An aspartate on a helix of enoyl-CoA hydratase from Alphaproteobacteria accepts hydrogen bonds from the backbone of a nanobody's CDR3 loop. It belongs to a largely acidic helical face, flanked by strands that carry several arginines. Everything said here about binding is inferred from predicted structures, and nothing has been measured.

The target: MANFVRTVLEERPEGKVARVAIDNQRKLNTLNSRVIGELNDTLASLDDDKDIAVLVLTGAGEKSFVGGADISEMVGLDPATARTFITNMHHACRRARFFHAPVIARVNGFSLGAGMELAAACDLVIACKSAQFSMPEVRVGIPSVIDAALLPRILGFNLARDLVLTGRSLSAQEAFDAGLVQRLAEDDALDAEVEKAVDEILEGGRTAMAIQKQLCNDWENNSLRDGIQLGIDAFSRSYESDEPQRMMEKFLNRPR

The starting nanobody: EVQLVESGGGLVQTGDSLRLSCAASGSNISNLVVAWFRQAPGKQRELVARVISDDRTLYADFAKVRFTISRDTAKQTVYLQMSSLRPEDTAVYYCAVLLNGERYWGQGTQVTVSS

A model of the two together, with the target as the first chain:
Amino acid sequence: MANFVRTVLEERPEGKVARVAIDNQRKLNTLNSRVIGELNDTLASLDDDKDIAVLVLTGAGEKSFVGGADISEMVGLDPATARTFITNMHHACRRARFFHAPVIARVNGFSLGAGMELAAACDLVIACKSAQFSMPEVRVGIPSVIDAALLPRILGFNLARDLVLTGRSLSAQEAFDAGLVQRLAEDDALDAEVEKAVDEILEGGRTAMAIQKQLCNDWENNSLRDGIQLGIDAFSRSYESDEPQRMMEKFLNRPR
Amino acid sequence: EVQLVESGGGLVQTGDSLRLSCAASGSNISNLVVAWFRQAPGKQRELVARVISDDRTLYADFAKVRFTISRDTAKQTVYLQMSSLRPEDTAVYYCAVLLNGERYWGQGTQVTVSS
């Protein structure tokens, strides 16, 4: 039974909005093996529900999105159990990145270590102004690994090296300026900014959105030349349903 | 903790108008996502209208022409102006806000539309 990961499904005419909260507030929403397992199971189960049109991932409360991995658990690891622990953490990031619908990271506070990696694995990062980002793993004697590898692609190589080698914090404004955060909100307006993005996503076609997200992931892993060809194929595939026709007719018939 | 108190419900006839009010306390709702939902007997709670900041509103299809959501930030109050009411609009109407990623609900106000 899930104790650390809470899910609410909200019905909309365009599909479901999944709201997923990591709730370990006493420890700043840090991730131990149990929380990681619940997050993996939750995201896998939700991915089976193709009526989910958008997923919003957040930390419960006001202080933290995800405060990192649980140091109390990590202190007891050995090489084999360390591999298992971090592989399961990577699976959670991967499930967000390859979820069939857009995933919004609602960053409501601290986004540290695995928290910064999880945010980077989401499609959109929307943060409140008081949020902070860092990769402080070296300060506890471990490297920043797994989905930290996304950071050079997002931030550029030198800012990513700065963060993982110094462990220093980025403010939400700095993360916005550097391209990790796409939208920045006042602390009391974070949900309004998230809902604007949800509305924009829901205006898109369900099938087109799934194809587009897959194509975004394909671009990250392929050359420009191959990415263009993948896009031509994806465009053709989108016409295997009647979604383009239905939505284009709706547009052409809109009131003027 | 935020508290929401609905008022303005009652028994009306088909074609009448009603204005529902939702007084908010315990949090500033000026920048929050606020909404009205309704639940008819034996049915699931459904969105009626929602307002984000500024000009962004969303209405259910049944509400688009007949209902208007608005917010008075000075009074910390959310309104639902309902016109041309029909028996199908009979339901408990709930005010709601999103706060800290979670939805909070009022206790609801009954609207009953007779033929």

Numbering runs sequentially along each chain, with no antibody scheme. The aspartate is the target's D191. The binder's CDR1 and CDR2 lie along its helix, while CDR3 reaches across to the strands. Each candidate is made from the working design, the best so far, and compared with it.

If the binder is edited by D54L+R56I in CDR2, it is predicted to bind much less strongly. Before the edit, D54 has no steady contact and R56 rests against the target's K196. The candidate cannot be placed reliably on the target. Two greasy side chains may suit this charged surface poorly, but their effects cannot be separated.

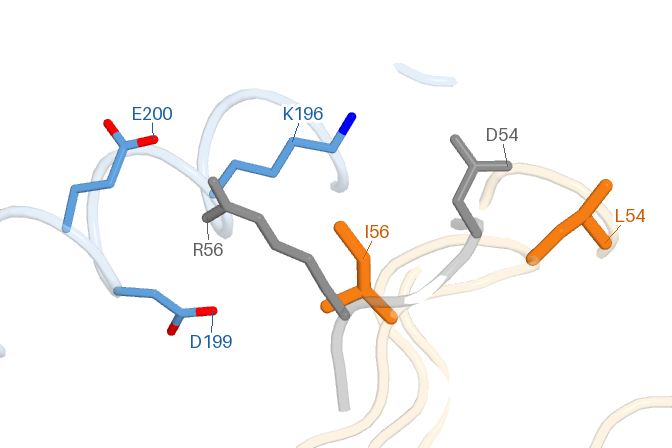
D54L+R56I laid onto the earlier pose near the target's K196, D199 and E200, with old side chains gray, new ones orange and target residues blue. The close-ups each come from a single predicted structure, whose polar contacts are dashed; some don't hold up in repeat predictions, and the text doesn't count them.

The N31S variant, in CDR1, seems in the model to bind about as strongly as the working design. Asparagine hydrogen-bonds to the target's D188 and packs against that residue and A189. The shorter serine only grazes D188, so this loop contact appears dispensable. N31 stays.

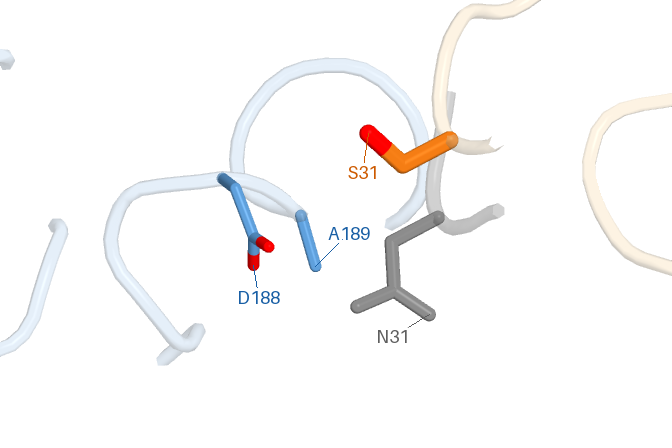
N31S beside the target's D188 and A189.

Following L99K+G101F in CDR3, the complex shows improved predicted binding. Lysine, like the leucine before it, only brushes the target's D191. Phenylalanine keeps glycine's backbone hydrogen bond to D191 and lays its ring against the target's R19, V20, A21, V56, T58 and R106. Elsewhere, the binder's L58 meets the target's R12. Covering the strands is a plausible source of the gain, though neither edit is isolated. Both enter the working design.

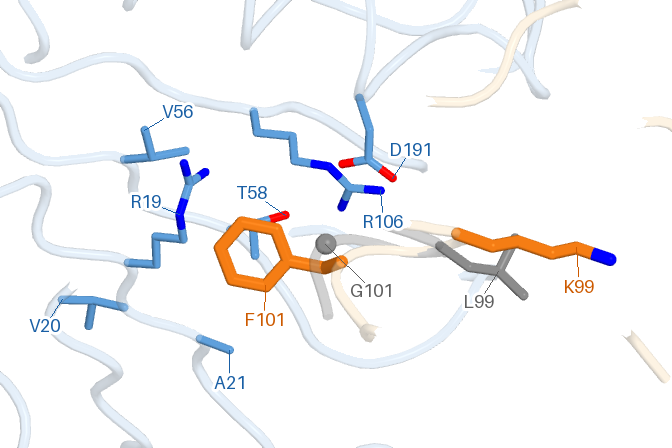
L99K+G101F with the target's R19, V20, A21, V56, T58, R106 and D191.

With I52V+L98I in place, in CDR2 and CDR3 respectively, predicted binding stays level. Valine keeps isoleucine's packing on the target's E195 and K196 and adds A192, while residue 98 still sits against D191. The binder's R56 gains a salt bridge to E203, and its L58 leaves R12. These conservative swaps are tolerated but not adopted.

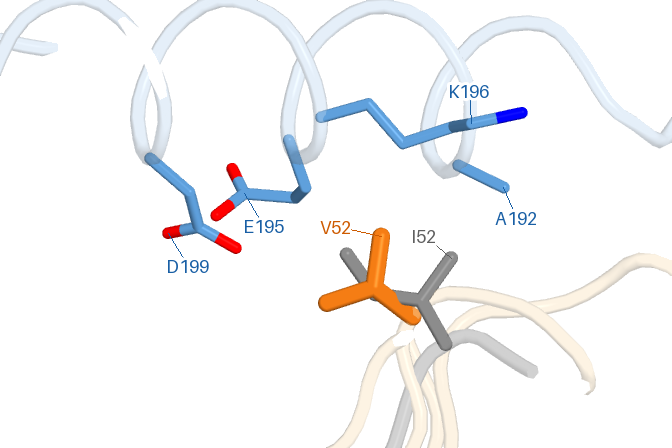
I52V against the target's A192, E195, K196 and D199.

If the binder is edited by L98G, it is expected to bind less strongly. Leucine packs on the target's D191, whereas glycine makes no lasting contact. The binder's V33 also loses D191, and its L58 loses R12. Removing the side chain probably leaves a gap and loosens CDR3, so leucine remains.

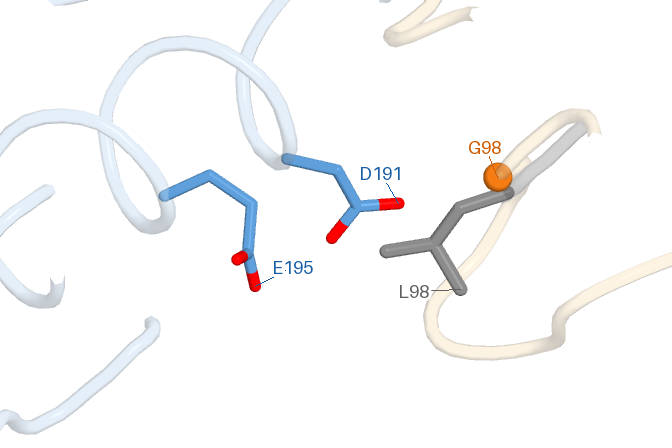
L98G near the target's D191 and E195.

The I52D variant appears, by prediction, to bind less strongly than the working design. Isoleucine lies against the target's E195 and K196, but aspartate scarcely reaches K196, and the same V33 and L58 contacts disappear. The likely cost is lost packing together with a negative charge beside an acidic helix. The edit is dropped.

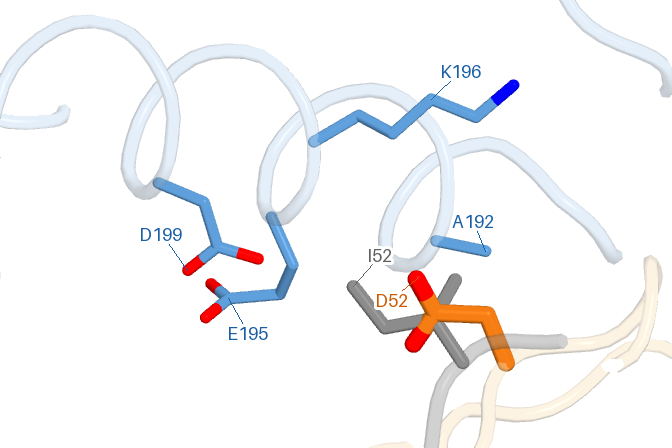
I52D beside the target's A192, E195, K196 and D199.

Following E102L in CDR3, the complex shows unchanged predicted binding. This glutamate pairs with the target's R6 in the starting design but has no steady partner in the working design. Leucine finds none either, so little is at stake here, although the binder's L58 again slips off R12. E102 stays.

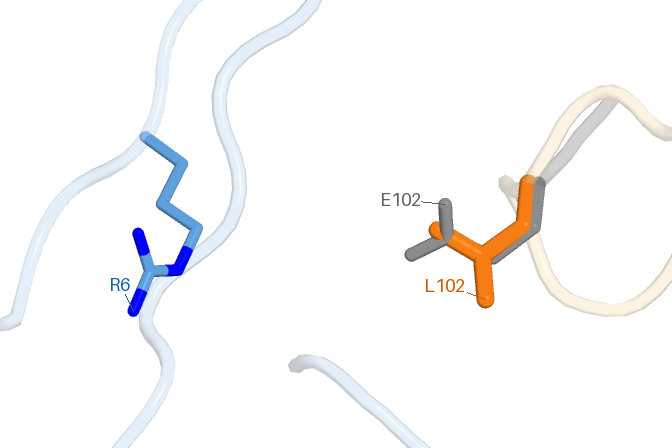
E102L near the target's R6.

With I52N+R56L in place in CDR2, predicted binding falls. Asparagine trades packing on the target's E195 and K196 for contact with A192, including a hydrogen bond to its backbone. Leucine gives up arginine's contact with K196 and its salt bridge to E200. The binder's D54 now meets K196, while V33 loses D191. The new hydrogen bond apparently cannot cover the combined losses, and neither edit is kept.

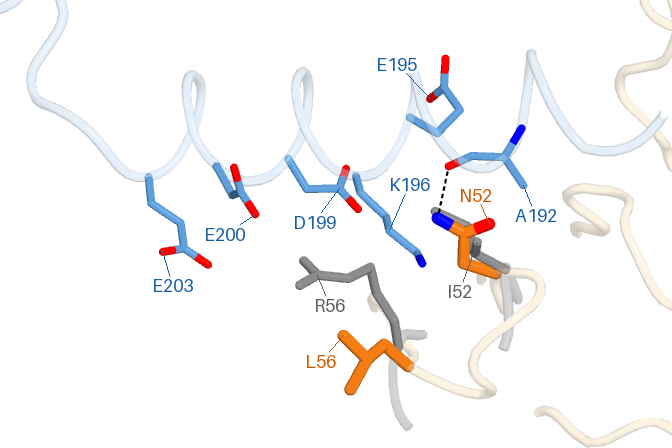
I52N+R56L along the target's helix, including A192, E195, K196 and E200.

If the binder is edited by L98Y+F101N in CDR3, it is predicted to bind far less strongly. Leucine's fit against the target's D191 and phenylalanine's cover of the strands give way to a complex with no dependable pose. Tyrosine may be too large, or asparagine too polar, and the pair cannot tell us which. Both are discarded.

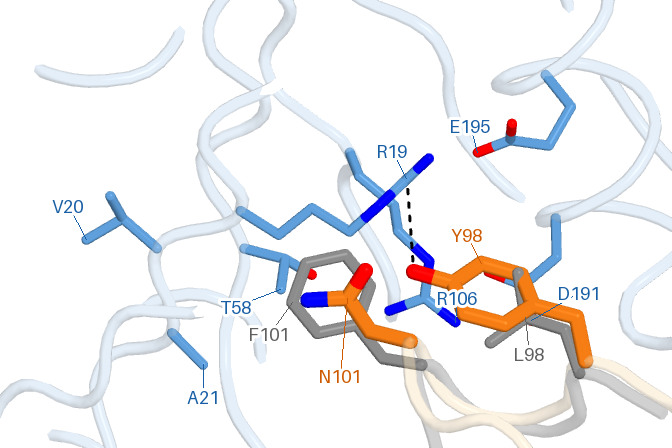
L98Y+F101N near the target's R19, A21, R106, D191 and E195.

The V33I variant, in CDR1, seems in the model to bind less strongly than the working design. Both side chains pack on the target's D191, A192 and E195, and the binder's R50 even gains packing on E195. The contacts do not explain the decline, though the space may be too tight for an extra carbon. Valine stays.

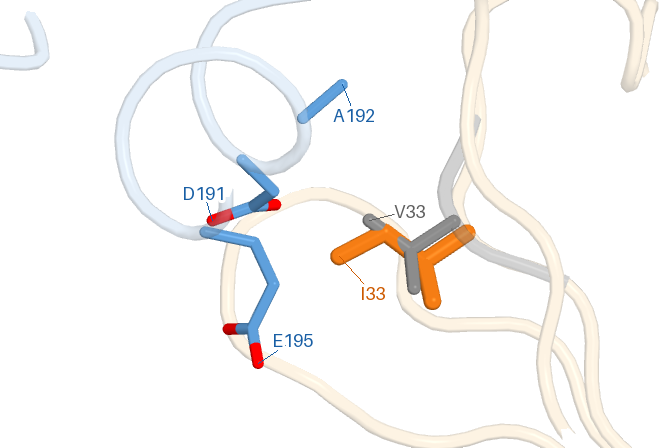
V33I against the target's D191, A192 and E195.

Following R56T in CDR2, the complex shows essentially unchanged predicted binding. Threonine loses both the packing on the target's K196 and the salt bridge to E200. Such a bridge may earn little because water competes for both charges. This also suggests that losing arginine does not by itself explain the earlier declines involving position 56. R56 is retained.

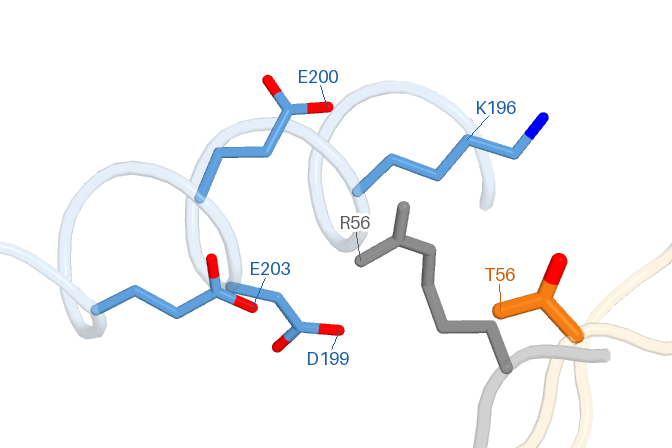
R56T near the target's K196, D199, E200 and E203.

With R50Q in place in CDR2, predicted binding stays level. Arginine forms salt bridges with the target's E195 and D199 but sits near the like charge of R12. Glutamine hydrogen-bonds to E195 and packs on it. Nearby contacts shuffle, with the binder's L47 replacing L58 against R12. Lost attraction and relieved repulsion may roughly cancel, and the edit is not adopted.

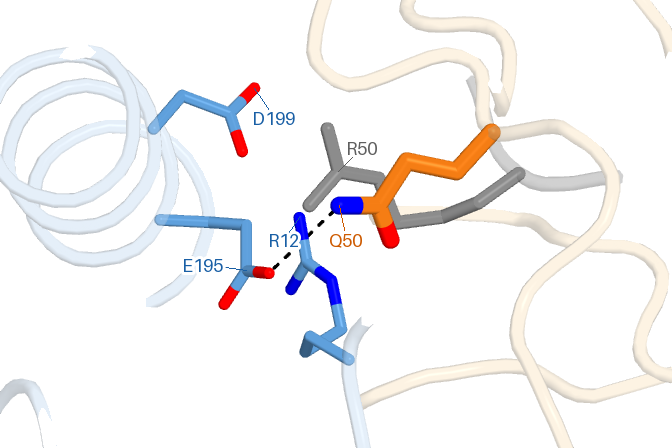
R50Q among the target's R12, E195 and D199.

If the binder is edited by V33W+F101L, in CDR1 and CDR3, it is expected to bind much less strongly. Valine's contacts with the target's helix and phenylalanine's with the strands have no clear successors, because the model finds no convincing pose. Since even isoleucine is unfavorable at 33, crowding by tryptophan is a reasonable suspicion, though F101L may contribute. Both are set aside.

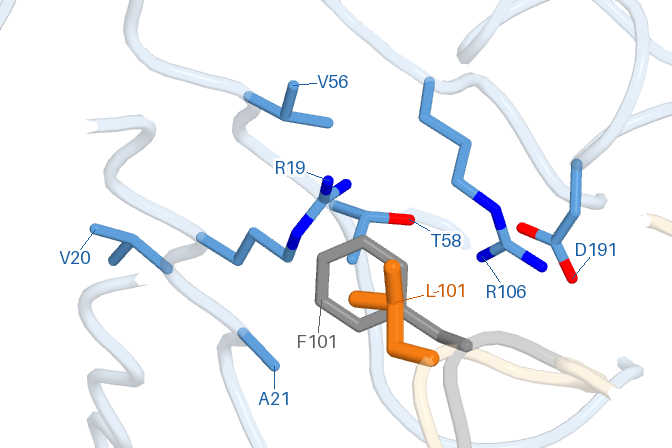
F101L near the target's R19, V20, A21, V56, T58, R106 and D191.

The I52V+L58T variant, in CDR2, appears by prediction to bind more strongly than the working design. Valine again adds the target's A192 to E195 and K196. Threonine gives up leucine's packing on R12 and lightly touches D199. The binder's R56 gains salt bridges to D199 and E203, while V33 loses D191. Smaller side chains may let the loop settle along the helix. I52V brought no gain alongside L98I, which hints at L58T or the combination without isolating either. Both are carried forward.

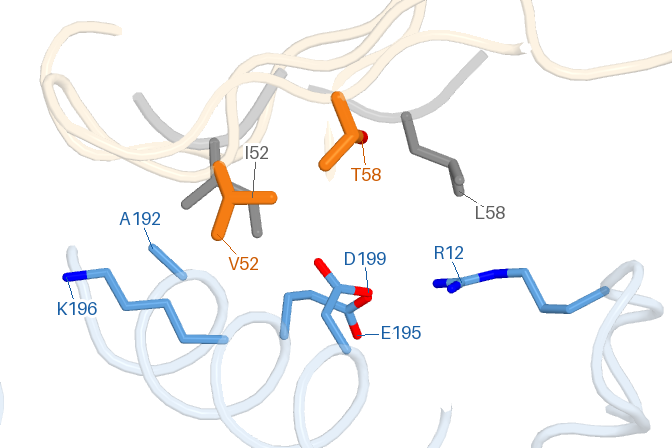
I52V+L58T with the target's R12, A192, E195, K196 and D199.

Following F101P in CDR3, the complex shows improved predicted binding. Proline touches only the target's R19 and A21, giving up phenylalanine's wider cover and, having no amide hydrogen, the backbone bond to D191. The binder's L98 shifts from D191 to R19, K99 takes over from N100 at E62 with a salt bridge, and V33 regains D191. R50 loses its bridge to E195. Proline may hold the loop in a shape that suits its neighbors, and the edit is kept.

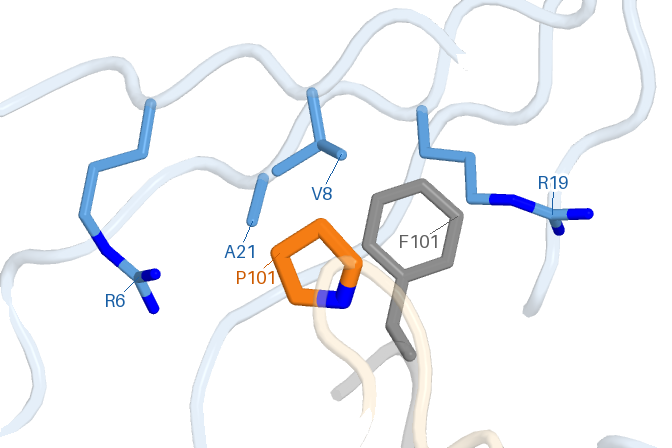
F101P near the target's R6, V8, R19 and A21, with the old binder laid onto the new pose.

This candidate is the best overall, with a confidently modelled interface and far better predicted binding than the start. It carries I52V+L58T+L99K+G101P.

Its sequence: EVQLVESGGGLVQTGDSLRLSCAASGSNISNLVVAWFRQAPGKQRELVARVVSDDRTTYADFAKVRFTISRDTAKQTVYLQMSSLRPEDTAVYYCAVLKNPERYWGQGTQVTVSS

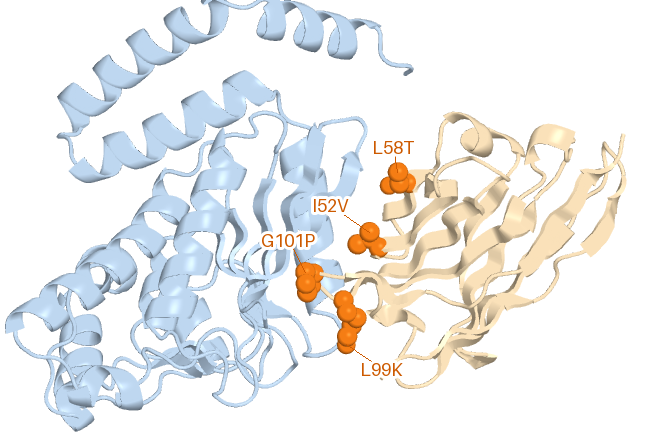
The final complex, target pale blue and binder pale orange, with side chains that differ from the start as orange spheres.

The predictions favor compact nonpolar side chains against the target's helix at D191, A192 and E195: valine at binder position 33, valine or isoleucine at 52, and leucine or isoleucine at 98. Over the strands at R19 and A21 they favor a nonpolar ring at 101, with proline ahead of phenylalanine. In the final model, the binder's N100 hydrogen-bonds to R19 and D191, K99 pairs with E62, and R103 pairs with E10, though none is tested alone. Threonine at 58 is favored in combination with V52.

The binder's N31, R50, R56 and E102 each accept a replacement with little predicted change. The predictions argue against enlarging residue 33, removing the side chain at 98 or placing an acid at 52, and against the paired edits D54L+R56I, I52N+R56L, L98Y+F101N and V33W+F101L.